Designing a nanobody against small, acid-soluble spore protein I

The target was small, acid-soluble spore protein I from Bacillales: MNISDLDLRAAIMHNMHGSSKEDVRHTIVDAISSREEKTLPGLGVLFELVWQQANEQEKEKMIEAIYQQVQ

The starting nanobody, numbered sequentially along its chain, was: DVQLQESGGGSVQAGGSLTLSCTASGLTVRIPLMGWYRQAPGKERELIATISNDGTTNYKDSVQGRFIITRDNTGDNTKSTVTLQMNRLKPEDTAVYYCNTFHVVTLRETWGQGTRVTVSS

A model of the two together, with the target as the first chain:
């Protein structure tokens, strides 16, 4: 399957709909541990989902955490 | 590891129908995208139908309206069965049909061994 042939946001929503927390954890851990550059767009969509639902305080915590890691 | 078991191939006259089945099982309980590819002699393997975990389907134009993909996730989370109902078969549908699983985030992909479909005129 070629990722460029997919609407990635839609594909993730349809394929991960109803995922358990364990499924989400397994997905994130597996994608990160693979160290494959090709998994980064999918992880980015998952981050976007969290960001869009976060309030301002939650966003500031996310920003601070990332800021600390890129120093 | 995910394991795919395919069945249902064979020979049929043009205008006939066949049903392919594929059961995914194994250590991976989350198979978000399943689908069918086919490869005709001398051609590249092509994606013809997909079905998402929530039942959303997509079809290649050449099979739209004739093929129906369905998915049964009932039971425990270790198995998922996908069925391809192929109607109004044409000689150009002759190919080896492959079941596939693909995870849109991890990019892990598993292929079945293939099942041959022959449509005679």
């Amino acid at each position: 399957m070629n990722i460029s042939d997919l609407d990635l946001r839609a594909a993730i929503m349809h394929n991960m709909h109803g995922s358990s927390k364990e499924d989400v954890r397994h997905t994130i851990v597996d994608a990160i541990s693979s160290r494959e550059e090709k998994t980064l767009p999918g992880l980015g969509v998952l981050f976007e989902l969290v960001w869009q639902q976060a309030n301002e305080q939650e966003k500031e915590k996310m920003i601070e955490a990332i800021y600390q890691q890129v120093q | 590891d995910v394991q795919l078991q395919e069945s249902g191939g064979g020979s049929v006259q043009a205008g006939g129908s066949l049903t392919l089945s594929c059961t995914a099982s194994g250590l991976t309980v989350r198979i978000p995208l399943m689908g069918w590819y086919r490869q005709a002699p001398g051609k590249e393997r092509e994606l013809i139908a997909t079905i998402s975990n929530d039942g959303t389907t997509n079809y290649k134009d050449s099979v739209q309206g004739r093929f129906i993909i369905t998915r049964d996730n009932t039971g425990d989370n270790t198995k998922s069965t996908v069925t391809l109902q192929m109607n109004r078969l044409k000689p150009e549908d002759t190919a080896v049909y492959y079941c596939n699983t693909f995870h849109v985030v991890t990019l892990r992909e598993t292929w079945g061994q293939g099942t041959r479909v022959t449509v005679s005129s």

Every structure and every effect on binding described here was a prediction, based on how a model rated the interface, and none was measured.

The first variant, D54N+R108E, ranked far lower than the start. D54 in CDR2 had hydrogen-bonded to the target's H14 and touched its H17, while R108 in CDR3 had formed a salt bridge with the target's D30. The model could no longer place the nanobody reliably. A glutamate facing D30 may have been repelled, but the cost could not be divided between the two mutations.

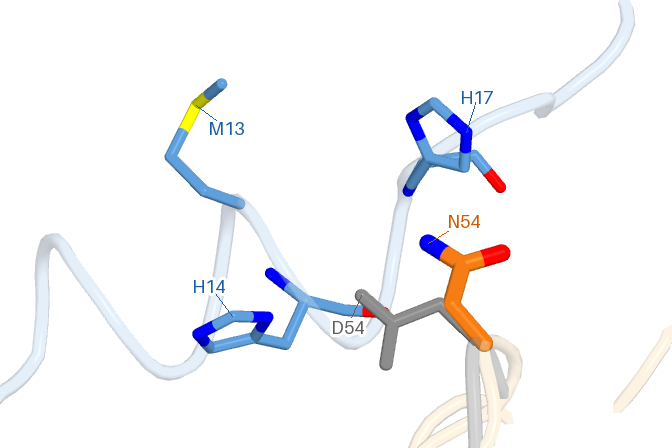
D54N laid onto the earlier design's pose near the target's M13, H14 and H17, with the old side chain gray, the new one orange and target residues blue. Here and below, any dashes link polar atoms that lie close in one sampled model; the text goes by what most predictions agree on, which may be fewer bonds.

L107F in CDR3 ranked about level with the start and was not kept. The leucine had rested against the target's I3, K38 and T39, whereas the phenylalanine reached only K38. Elsewhere the nanobody's I31 gained contact with the target's N15 and M16, and its T106 lost the target's T27, so gains and losses may have cancelled.

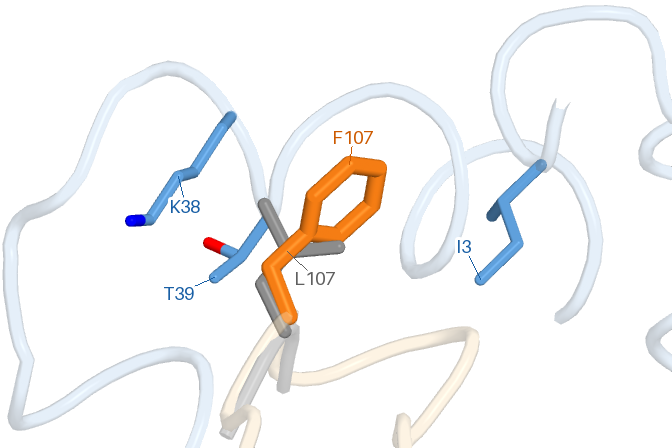
L107F with the target's I3, K38 and T39.

T106H was expected to hurt binding. This CDR3 threonine had sat against T27, D30 and A31 on a target helix, and with histidine there the binding mode became uncertain. The ring may have been a poor substitute for a small hydroxyl-bearing side chain on that partly polar surface.

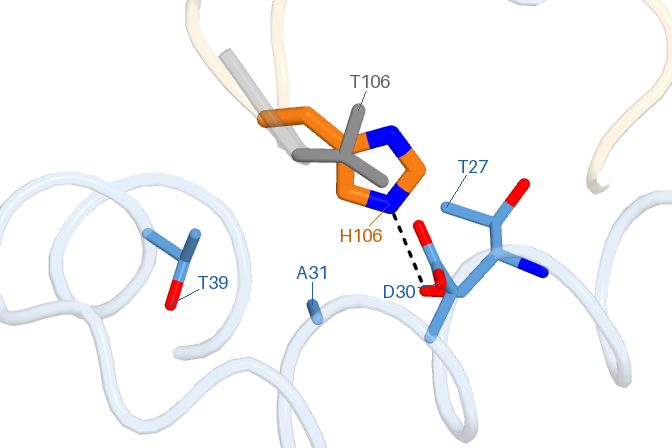
T106H beside the target's T27, D30, A31 and T39.

With L33F, the design fell far down the ranking. L33 in CDR1 had touched the target's M1 and N15, and its backbone had hydrogen-bonded to N15. The variant gave no dependable complex, which suggested that the leucine's shape mattered for holding that backbone in place.

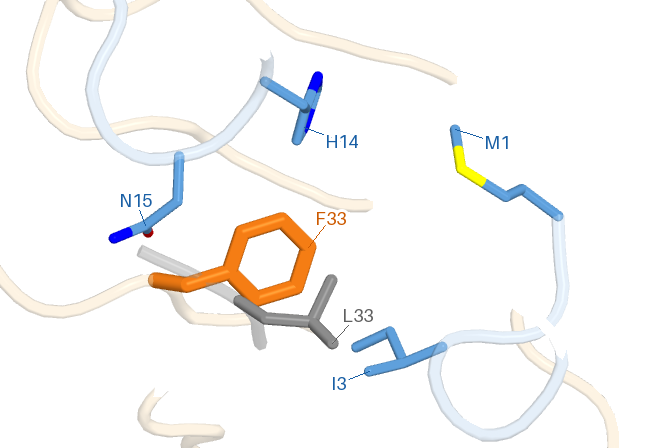
L33F near the target's M1, I3, H14 and N15.

L33R+F102A was also expected to hurt badly, and the model settled on no clear arrangement. Both L33 and the CDR3 residue F102 had lain against the target's M1. Adding a charge at one and removing the ring from the other probably stripped away nonpolar contact, though neither mutation was tested alone.

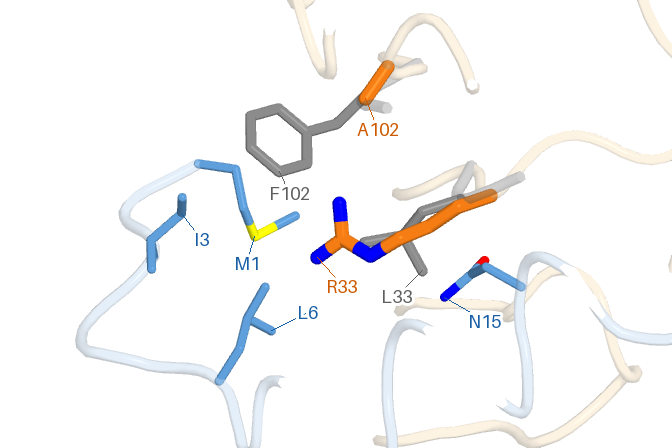
L33R+F102A laid onto the earlier design's pose, with the target's M1, I3, L6 and N15.

The pair T56N+E109V ranked lower. T56 in CDR2 had touched and hydrogen-bonded to the target's H14, and E109 in CDR3 had hydrogen-bonded to the backbone of the target's M1. A valine side chain cannot make such a bond, but the predicted complex was too uncertain to show which mutation was responsible.

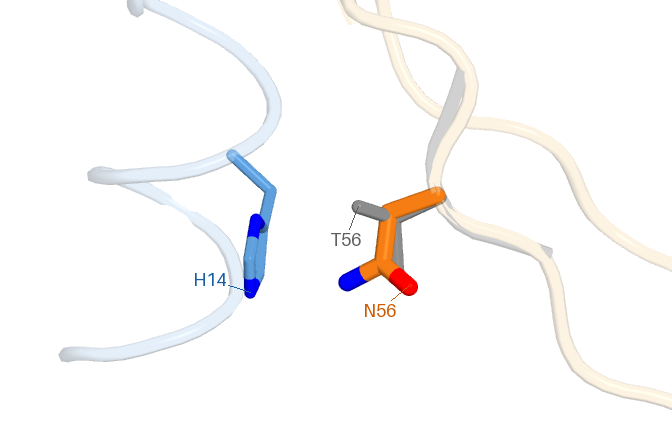
T56N laid onto the earlier design's pose next to the target's H14.

F102E on its own ranked far lower and left the nanobody without a well-defined position. It replaced the ring that had touched the target's M1 with a negative charge. Like the variant containing F102A, it was consistent with a need for a large nonpolar group beside the target's N-terminus.

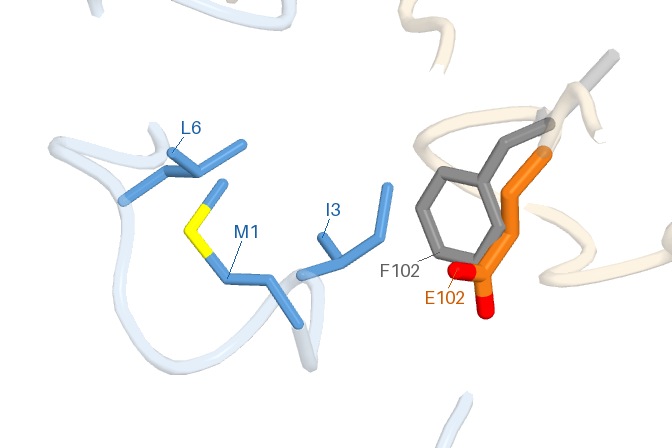
F102E near the target's M1, I3 and L6.

T106V was expected to hurt a great deal. Valine is nearly the same size and shape as threonine, yet the fit against the target's T27, D30 and A31 gave way to an unreliable prediction. Bulk therefore could not explain both mutations at 106. The hydroxyl may have mattered, although it had shown no hydrogen bond to the target.

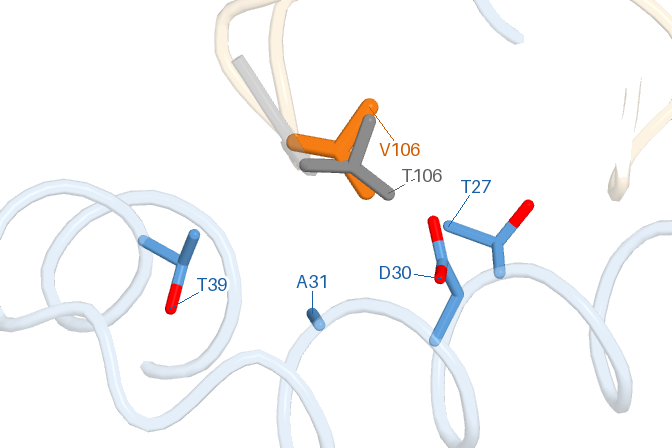
T106V with the target's T27, D30, A31 and T39.

The combination T28N+P32L+L107F+R108H ranked higher and became the working design. In CDR1, N28 reached the target's D23, where threonine had made no lasting contact, while L32 only grazed the target's N15, which proline had rested against. In CDR3, F107 again kept only the target's K38, H108 gave up the salt bridge to D30, and T106 lost T27. The nanobody's N53 gained a hydrogen bond to the backbone of N15. No single mutation could be credited, but the salt bridge was evidently dispensable in this setting.

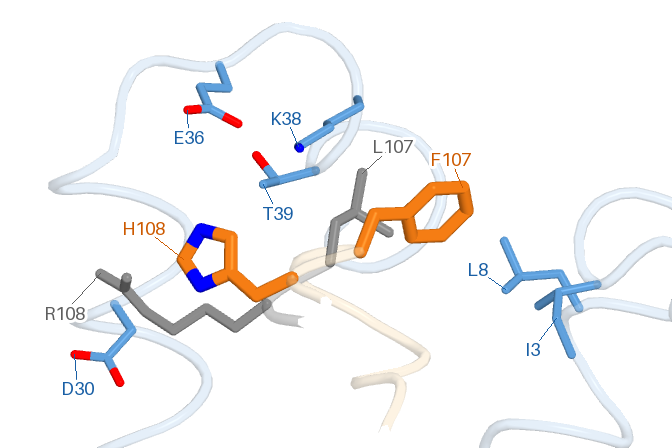
L107F+R108H among the target's I3, L8, D30, E36, K38 and T39.

Adding D54W to this working design sent it far lower. The aspartate had held the target's H14 through hydrogen bonds, including one between the two backbones, and with tryptophan no trustworthy complex emerged. Together with the variant containing D54N, this suggested that a small acidic side chain suited the histidine.

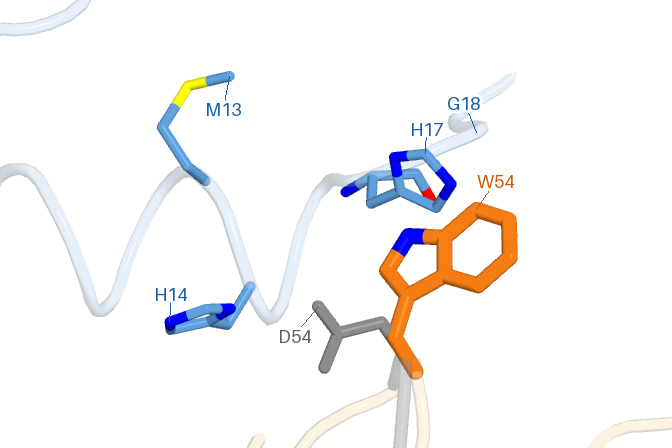
D54W laid onto the earlier design's pose, near the target's M13, H14, H17 and G18.

F107R was expected to help, and it was carried forward. Arginine lay against the target's K38 just as phenylalanine had, and the nanobody's framework residue L47 gained contact with the target's N2. Since arginine and lysine are both positively charged, the local contact did not readily explain the gain.

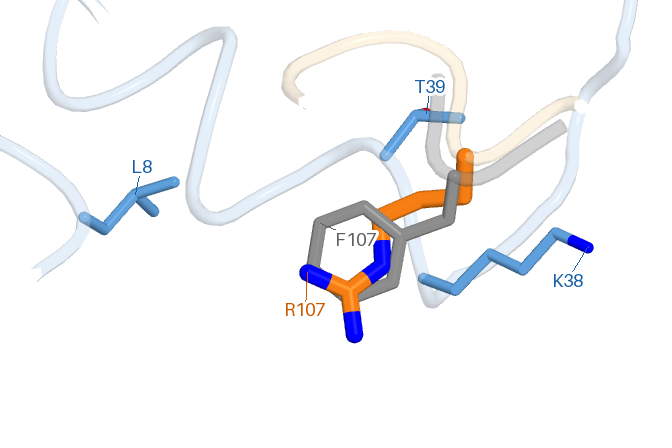
F107R with the target's L8, K38 and T39.

T56H ranked higher in turn and joined the working design. The histidine stayed against the target's H14 but lacked the threonine's hydrogen bond, and the nanobody's S52 lost its bond to the target's N15. Ring-to-ring contact between the histidines may have outweighed those losses, something the earlier asparagine at 56 could not have offered.

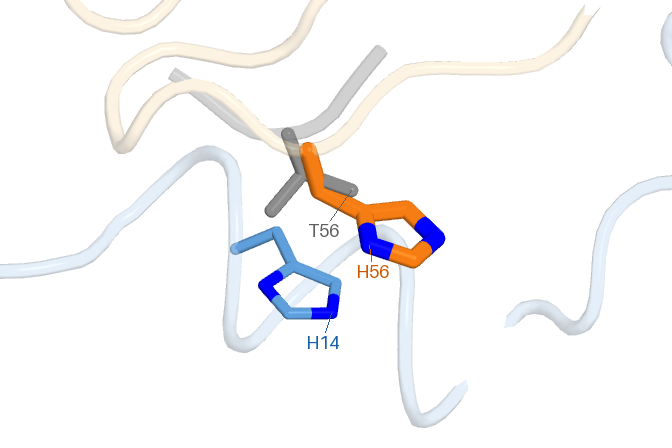
T56H next to the target's H14.

L33F+S52I ranked far below the working design, with no convincing placement on the target. L33 had been bonded through its backbone to the target's N15, and the small S52 in CDR2 had nestled against the target's H14. Because L33F had already fared badly alone, the variant said little about isoleucine at 52.

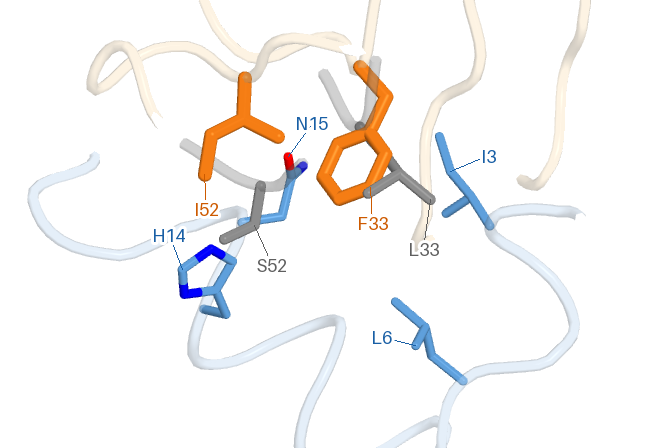
L33F+S52I near the target's I3, L6, H14 and N15.

L33I was expected to hurt severely. The isoleucine still touched the target's N15 and added its I3, but the backbone hydrogen bond to N15 disappeared. The nanobody's framework Y37 gained contacts with the target's N2 and I3, while N28 lost the target's D23 and H103 lost its hydrogen bond to the target's T27. Moving the branch point of one side chain seemed to shift the nanobody toward the target's N-terminus, at the expense of more valuable contacts.

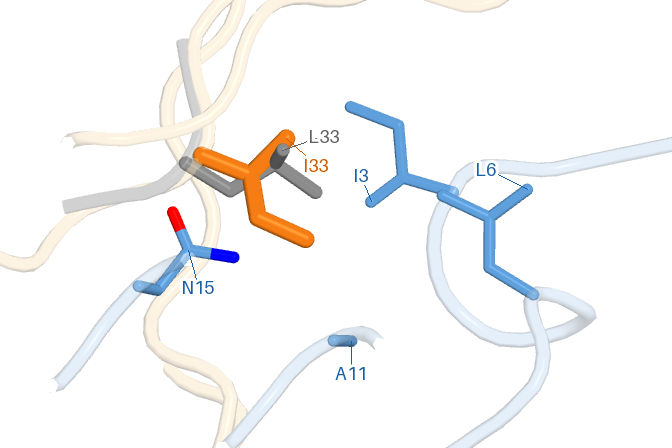
L33I with the target's I3, L6, A11 and N15.

V105I+T106L, in CDR3, ranked lower. I105 kept the valine's contacts with the target's I12, T27 and G42 and added M16 and L46, while L106 touched the target's D30 as well as A31. The nanobody's L33, Y37 and T50 also reached the target's I3. However, its N28 lost D23, its L47 lost N2, and the hydrogen bond from its H103 to T27 broke again. The extra contact apparently did not repay those losses, though neither mutation could be singled out.

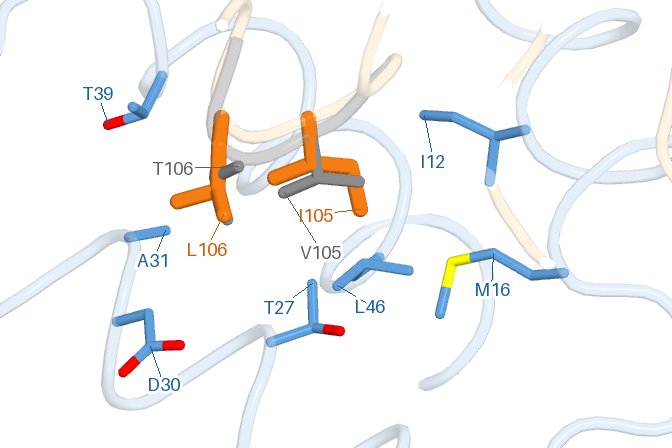
V105I+T106L among the target's I12, M16, T27, D30, A31, T39 and L46.

The variant I31T+S52R+Y59W+V104T was expected to hurt heavily, and its binding mode was unresolved. I31 in CDR1 and Y59 in CDR2 had only brushed the target, but S52 had sat against its H14, and V104 in CDR3 against its A11, I12 and N15. A long arginine in place of serine, or a hydroxyl on that largely nonpolar patch, could each have been costly. The four effects could not be separated.

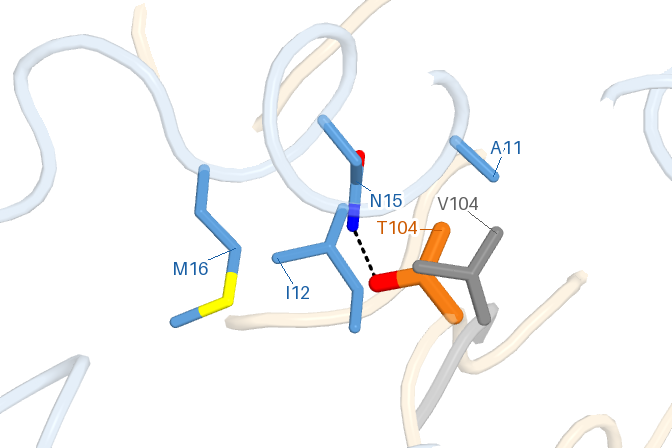
V104T beside the target's A11, I12, N15 and M16.

N28S+T50Y ranked higher and was kept. Serine preserved the hydrogen bond that N28 had by then formed with the target's D23, though with less surrounding contact. In CDR2, T50 had scarcely reached the target's M1, whereas tyrosine lay against both M1 and L6. The nanobody's I31, L33 and T106 also gained contact with the target's D23, L6 and D30, respectively. An aromatic ring covering nonpolar side chains was a plausible source of the gain, but the mutations were only tested together.

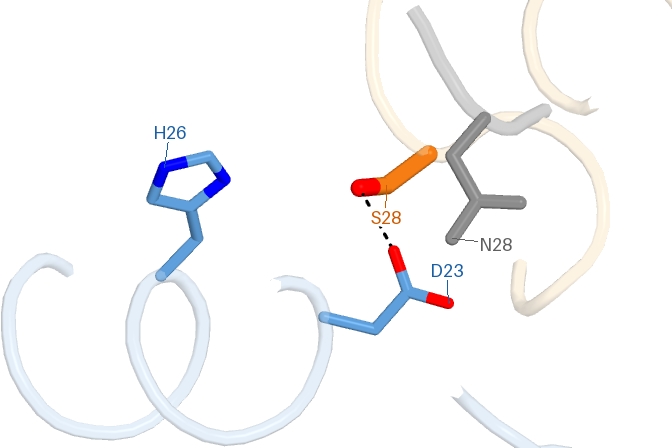
N28S near the target's D23 and H26.

That variant was the best design overall. It carried T28S+P32L+T50Y+T56H+L107R+R108H relative to the start, ranked far higher, and had a confidently predicted interface.

Its sequence was: DVQLQESGGGSVQAGGSLTLSCTASGLSVRILLMGWYRQAPGKERELIAYISNDGHTNYKDSVQGRFIITRDNTGDNTKSTVTLQMNRLKPEDTAVYYCNTFHVVTRHETWGQGTRVTVSS

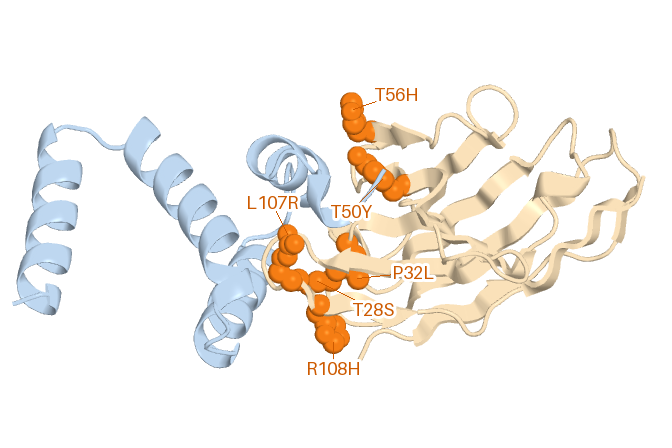
The whole final complex, with the target pale blue, the nanobody pale orange and the side chains that differ from the start shown as orange spheres.

The predictions favored a binder that gripped the target's H14 and N15 with a backbone hydrogen bond from L33, hydrogen bonds from N53 and the acidic D54, and close contact from a small S52 and the H56 ring. The target's N-terminal M1, I3 and L6 appeared to suit nonpolar and aromatic side chains, supplied by the nanobody's L33, L47, Y50 and F102. In CDR3, the compact V104 and V105 covered the patch around the target's I12, T106 sat against its D30 and A31, and arginine was preferred at 107. Polar partners completed the interface, with the nanobody's S28 and N77 bonding to the target's D23, and its H103 to T27.

The predictions argued against replacing L33 or T106, even with close relatives, and against an acid at 102 or a bulky ring at 54. They also gave no reward for contact area alone: variants that touched new target residues while giving up D23 and the hydrogen bond to T27 ranked lower.